Biochemist: The site on TsaE from Wohlfahrtiimonas mixes greasy side chains with an acidic helix and a loop carrying arginine and histidine. How does a 73-residue minibinder cover the one while satisfying the others?

The target sequence: MEPKMIELHSEADTAEIARSLAALIQEFRHNSIKIYLSGDLGAGKTTFSKYFLTALGVTETIKSPTYTIIESYQAGDIAVDHIDLYRIHEEDLYDLGFLEDDHKVWLIEWPEKGGDSLPAPDLLLSLERDEFLTMHLLPETELGQQVLSALNV

The starting binder: SVEELTVEELREIAEELERLVKRGVPLEEVKEIVEEVKKRVKNPKEDPEVMELLVRIIITRNDYEDAIERRRQ

The two are predicted to dock like this:
Amino acid sequence: MEPKMIELHSEADTAEIARSLAALIQEFRHNSIKIYLSGDLGAGKTTFSKYFLTALGVTETIKSPTYTIIESYQAGDIAVDHIDLYRIHEEDLYDLGFLEDDHKVWLIEWPEKGGDSLPAPDLLLSLERDEFLTMHLLPETELGQQVLSALNV
Amino acid sequence: SVEELTVEELREIAEELERLVKRGVPLEEVKEIVEEVKKRVKNPKEDPEVMELLVRIIITRNDYEDAIERRRQ
């Protein structure tokens, strides 16, 4: 599986990659797709998430899941859960039961907090901020590789 | 079988747990309450109010535990 790396020199670059990924997710709308988004506080996860959800077709106000843990949206015929695990301990994941639905897009921030209790994602997006933002895209499944291979970067 | 908690009971527990952590009760007491709640909530994602209250209860315990661990370091 072939990882990719993208340099994001502005918020417009972040928006463009988010829109490109959302368009691809729409082509795979009959699959359950897990996208994990990691990076330190302030690395741009919220910015990416807002552009991605908007491009996918969410028209309602996009709320941060930092305090609610889970925010659910319907983008046309695509159900999306936006999840932030920052305040969750690994042992709590099974009690919440949120990863059992089919045909849903999962956007999970702070996936490392779930440890071995989280399944492998289809795509892991890692954001690192130095002088500019760098996104590493790592496919972890055949589906993730198919999506990543179709991404023009 | 263990009787499932109602939304009203969950809200009362969430509020009481928040008061208990403010008073500084032992962490083990807080943990026991949360574990009892978990046993009496089934399929929380089927009811958004139940999910919201369960999350609130879990986070109250997690924040309290994390704060106690920081003080011991």
């Amino acid at each position: 599986m072939e990882p990719k790396m993208i340099e994001l020199h502005s918020e417009a670059d972040t928006a463009e990659i988010a829109r490109s990924l959302a368009a691809l997710i729409q082509e795979f709308r009959h699959n359950s797709i897990k996208i994990y988004l990691s990076g330190d506080l302030g690395a741009g996860k919220t910015t990416f998430s807002k552009y991605f959800l908007t491009a996918l077709g969410v028209t309602e106000t996009i709320k941060s899941p930092t305090y609610t843990i889970i925010e659910s949206y319907q983008a046309g015929d695509i159900a999306v859960d936006h999840i932030d695990l920052y305040r969750i301990h690994e042992e709590d994941l099974y009690d919440l039961g949120f990863l059992e639905d089919d045909h849903k897009v999962w956007l999970i921030e702070w996936p490392e907090k779930g440890g071995d209790s989280l399944p492998a994602p289809d795509l892991l997006l890692s954001l690192e901020r130095d002088e500019f933002l760098t996104m590493h895209l790592l496919p972890e499944t055949e589906l993730g590789q198919q999506v990543l291979s179709a991404l023009n970067v | 079988s263990v009787e499932e908690l109602t939304v009203e009971e969950l809200r009362e527990i969430a509020e009481e747990l928040e008061r208990l952590v403010k008073r500084g009760v032992p962490l083990e007491e807080v943990k026991e309450i949360v574990e009892e709640v978990k046993k009496r909530v089934k399929n929380p994602k089927e009811d958004p109010e139940v999910m919201e209250l369960l999350v609130r209860i879990i986070i109250t315990r997690n924040d309290y535990e994390d704060a106690i661990e920081r003080r011991r370091q």

Structural biologist: It starts with its third helix against the target's Ile69, Arg87, His89, Asp92 and Leu96. All structures and outcomes here are computed, and no binding has been measured.

Biochemist: Characterise the predicted outcome of N62S.

Structural biologist: Impaired binding. In the third helix, Asn62 hydrogen-bonds to the target's His89, Asp92 and Arg87 backbone. Serine is probably too short to bridge them, and the variant has no reliable placement.

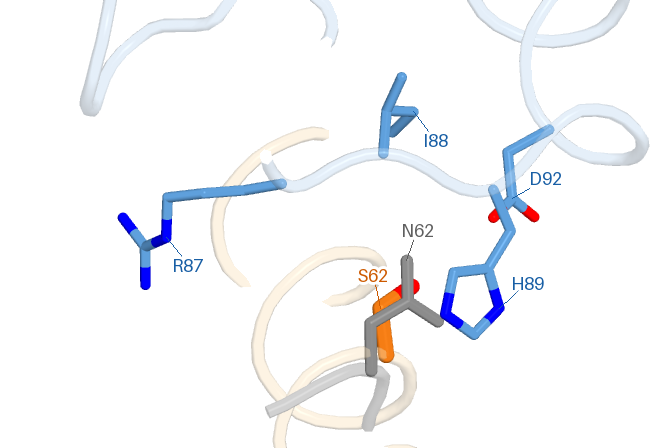
N62S near the target's Arg87, His89 and Asp92, with the old side chain gray, the new one orange and target residues blue. Here and below, any dashes link polar atoms that lie close in one sampled model; some don't hold up in repeat predictions, and the text doesn't count them.

Biochemist: Would K38R/D66S lose grip on the target?

Structural biologist: Yes, its predicted grip loosens. Lys38, in the second helix, forms salt bridges with the target's Asp92 and Asp95, while the binder's Asp66 hydrogen-bonds to His89. The pose becomes uncertain, and either swap could be responsible.

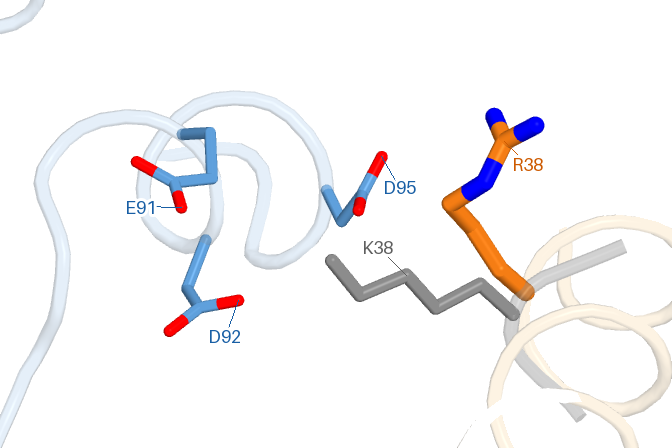
K38R near the target's Glu91, Asp92 and Asp95.

Biochemist: Would R61D/D63S tighten or loosen the grip?

Structural biologist: Loosen it, by prediction. The parent sequence pairs Arg61 with the target's Asp92 and Asp63 with its Arg87. Removing both salt bridges and setting acid against acid plausibly explains why no clear pose emerges.

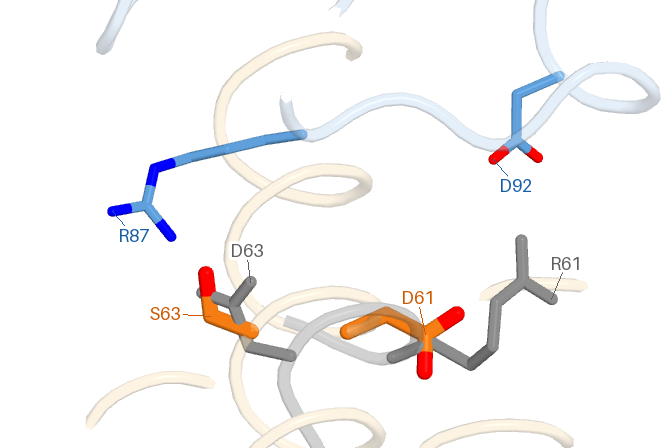
R61D/D63S near the target's Arg87 and Asp92.

Biochemist: What happens to binding with M51Y?

Structural biologist: It is predicted to improve. Met51, in the third helix, rests on the target's Leu96. Tyrosine instead lies against Ile70 and hydrogen-bonds to the Thr68 backbone, apparently adding a polar anchor to a greasy contact. The binder's Leu54 slips off Leu96, while its Glu65 settles against His89. This becomes the parent sequence.

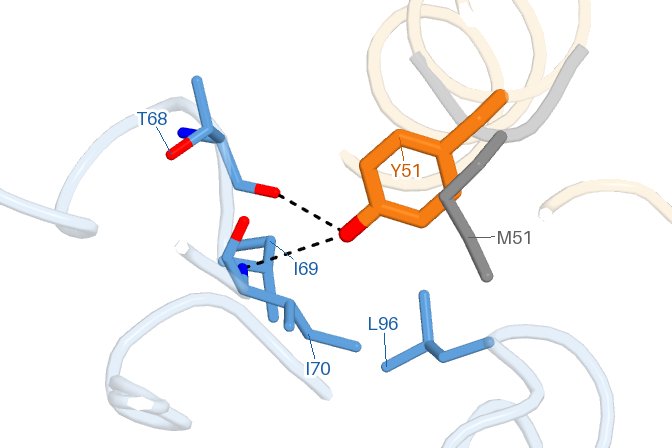
M51Y near the target's Thr68, Ile70 and Leu96.

Biochemist: How would you characterise Y51G/L54D?

Structural biologist: Severely impaired predicted binding, with no trustworthy pose. Glycine removes the tyrosine's ring and hydrogen bond, and aspartate puts an acid where Leu54 grazes the target's Asp95. Both could contribute.

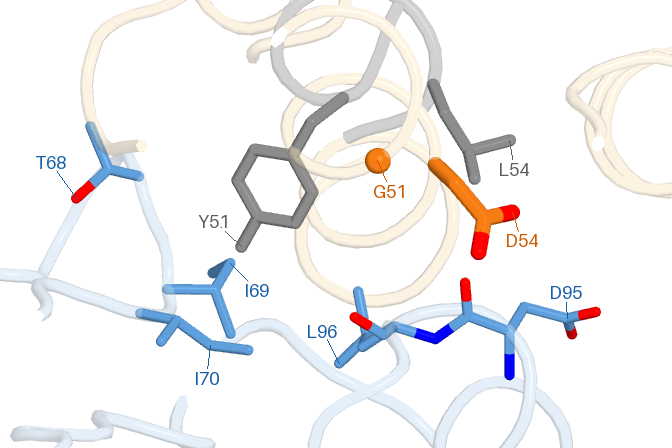
Y51G/L54D laid onto the parent's pose, near the target's Thr68, Ile70 and Asp95.

Biochemist: Would a D66E variant lose grip?

Structural biologist: Yes, the modelled grip loosens. Asp66's hydrogen bond to the target's His89 disappears, glutamate finds no lasting partner, and neighbouring Glu65 leaves that histidine too. The charge is unchanged, so the extra length seems at fault.

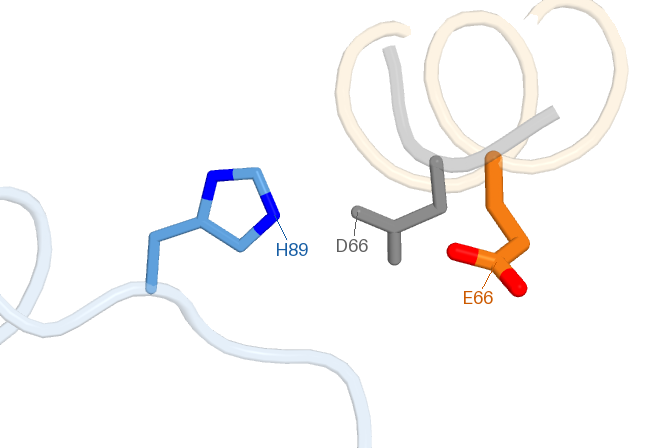
D66E near the target's His89.

Biochemist: Does I59V tighten or loosen it?

Structural biologist: Neither, the prediction suggests. Ile59 touches the target's Ile69 and Arg87. Valine keeps only Arg87, and the binder's Tyr51 loses its packing against Ile70, yet these losses appear tolerable. The parent keeps isoleucine.

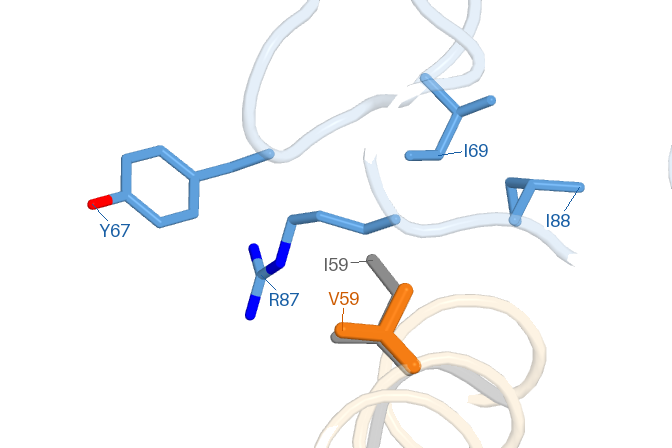
I59V near the target's Ile69 and Arg87.

Biochemist: And if we go with I59Q?

Structural biologist: Predicted binding gets much weaker, and the binder cannot be placed with confidence. Since valine is tolerated, this spot by the target's Ile69 and Arg87 probably needs a compact, nonpolar side chain, which glutamine is not.

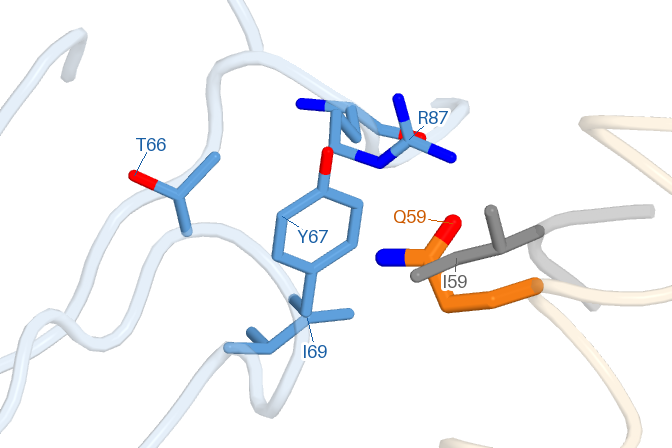
I59Q near the target's Ile69 and Arg87.

Biochemist: Characterise the outcome of N62Y.

Structural biologist: Greatly impaired binding is predicted, without a settled pose. A bulky ring is unlikely to reproduce asparagine's hydrogen bonds to the target's Arg87, His89 and Asp92. With serine also faring worse, the position seems to demand a particular size and bonding geometry.

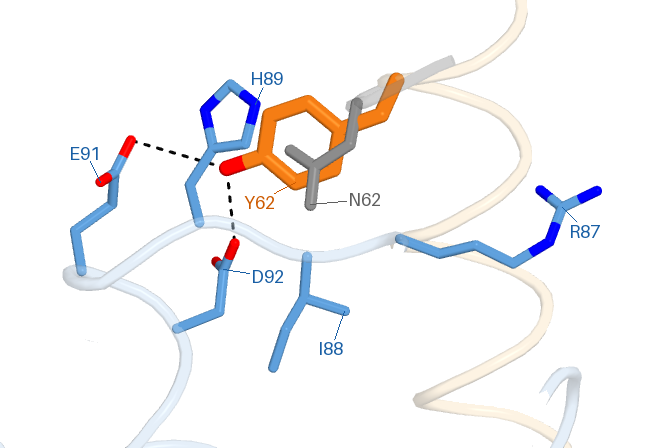
N62Y near the target's Arg87, His89 and Asp92.

Biochemist: Would V55W cost it grip?

Structural biologist: Yes, in the prediction. Val55 only brushes the target's Tyr67, Thr68, Ile69 and Leu96, whereas tryptophan presses against Ile88, Asp92 and Leu96. Those fuller contacts don't explain the loss, though crowding is possible.

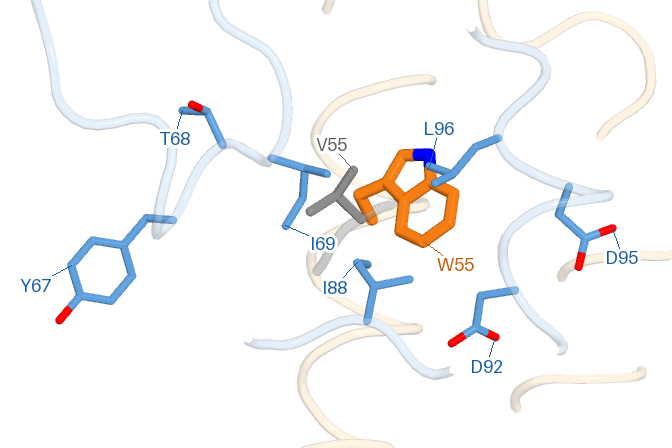
V55W near the target's Ile88, Asp92 and Leu96.

Biochemist: Would E35K/K45L tighten or loosen the grip?

Structural biologist: Tighten it, as modelled. Position 35, in the second helix, has no stable target contact either way. The binder's loop residue Lys45 touches Gly97 and pairs with Asp101, but lies near the target's positive Lys104. Leucine keeps the Gly97 contact and sheds both charge interactions, while the binder's Arg61 gains a salt bridge to Glu91. Relieved repulsion may help, as may a more positive second helix facing an acidic site; the swaps cannot be separated. Both enter the parent sequence.

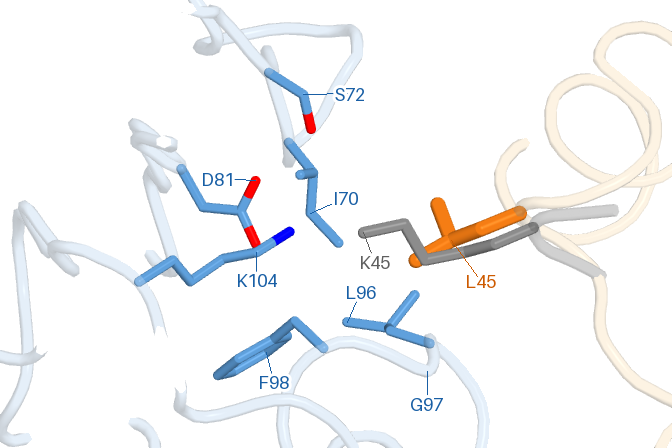
K45L near the target's Gly97, Phe98 and Lys104.

Biochemist: What happens with Y51F/D66E?

Structural biologist: Computed binding gets far weaker, and the pose is unresolved. Tyr51 by now hydrogen-bonds to the target backbone at both Thr68 and Ile70, and phenylalanine lacks its hydroxyl. But D66E, which alters a partner of the target's His89, already hurt alone, so the hydroxyl's share is unknown.

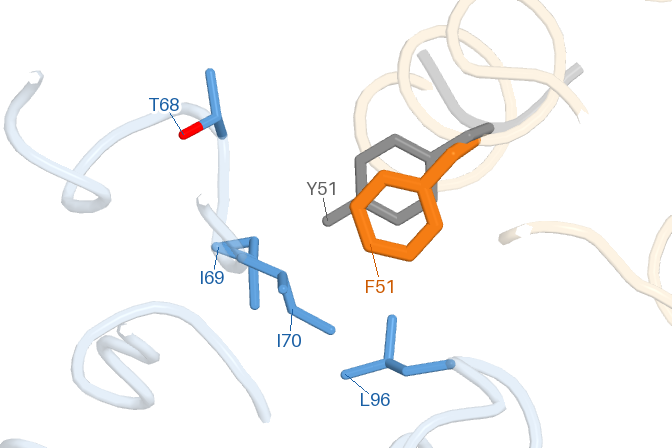
Y51F near the target's Thr68 and Ile70.

Biochemist: How would you characterise L54F?

Structural biologist: Improved predicted binding. Leu54 hardly reaches the target's Asp95, while phenylalanine lies against it. The larger ring presumably fills spare room, and it joins the parent sequence.

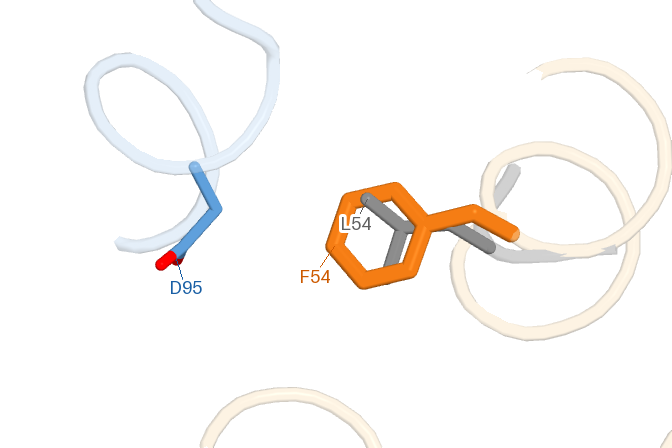
L54F near the target's Asp95.

Biochemist: Would this parent lose grip with D66E alone?

Structural biologist: Yes, its predicted grip loosens sharply. Glutamate only skims the target's His89 in place of aspartate's hydrogen bond, and the binder's Glu65 again loses its contact there. That strengthens the case that length matters.

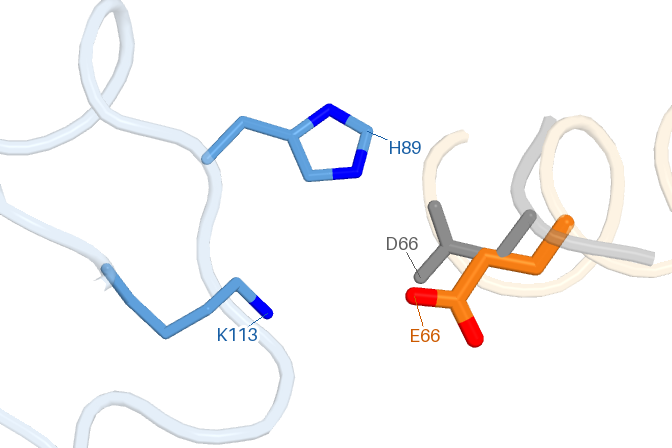
D66E near the target's His89 and Lys113.

Biochemist: Does R61K tighten or loosen the grip?

Structural biologist: It is predicted to tighten it. Lysine keeps both of arginine's salt bridges, to the target's Glu91 and Asp92, and the binder's Glu65 gains a hydrogen bond to His89. Perhaps the slimmer side chain lets its neighbour settle. The swap is carried forward.

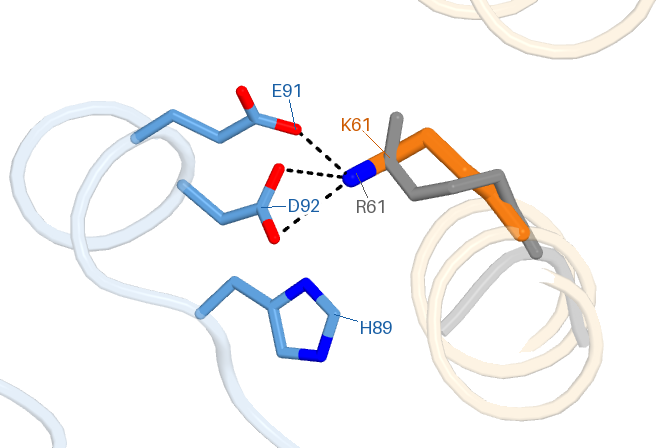
R61K near the target's His89, Glu91 and Asp92.

Biochemist: What happens if we go with K31N?

Structural biologist: Predicted binding gets weaker. Lys31, in the second helix, just reaches the target's Glu91, and asparagine makes no persistent contact. So faint a contact explains little, though longer-range attraction to the acidic patch may be lost.

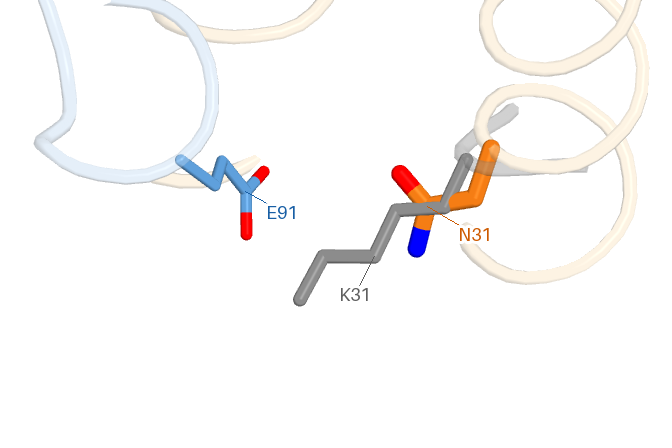
K31N near the target's Glu91.

Biochemist: Which design comes out best?

Structural biologist: The one carrying E35K/K45L/M51Y/L54F/R61K. It is predicted to bind far better than the start, with a confidently modelled interface.

Its sequence: SVEELTVEELREIAEELERLVKRGVPLEEVKEIVKEVKKRVKNPLEDPEVYELFVRIIITKNDYEDAIERRRQ

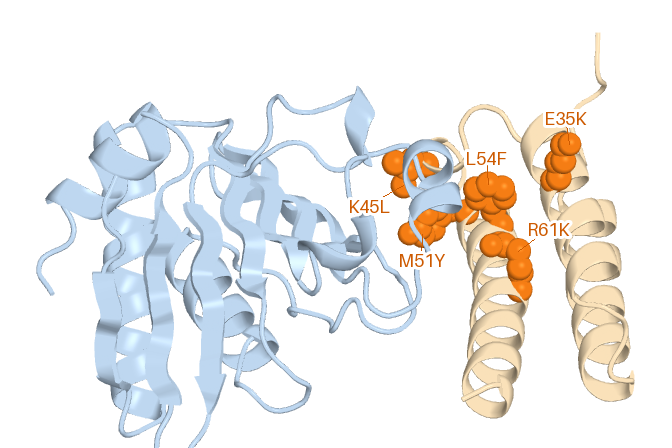
The final complex, with the target pale blue, the binder pale orange and side chains that differ from the start as orange spheres.

Biochemist: So what does this target want from a binder?

Structural biologist: The predictions favor lysines at binder positions 38 and 61 facing the target's acidic Glu91, Asp92 and Asp95, with another nearby at 31. Around the target's Arg87 and His89, they favor precisely sized polar groups: Asn62, Asp63 and Asp66, supported by Glu65. For packing, they favor Tyr51 against Ile70 and the neighbouring backbone, Phe54 on Asp95, Ile58 on Asp92, isoleucine or valine at 59, and Leu45 on Gly97 and Phe98. The evidence for 38, 45 and 63 comes from paired swaps, and 58 and 65 were never varied.

They argue against serine or tyrosine at 62, glutamate at 66, glutamine at 59 and tryptophan at 55, and probably against new acids facing the acidic helix.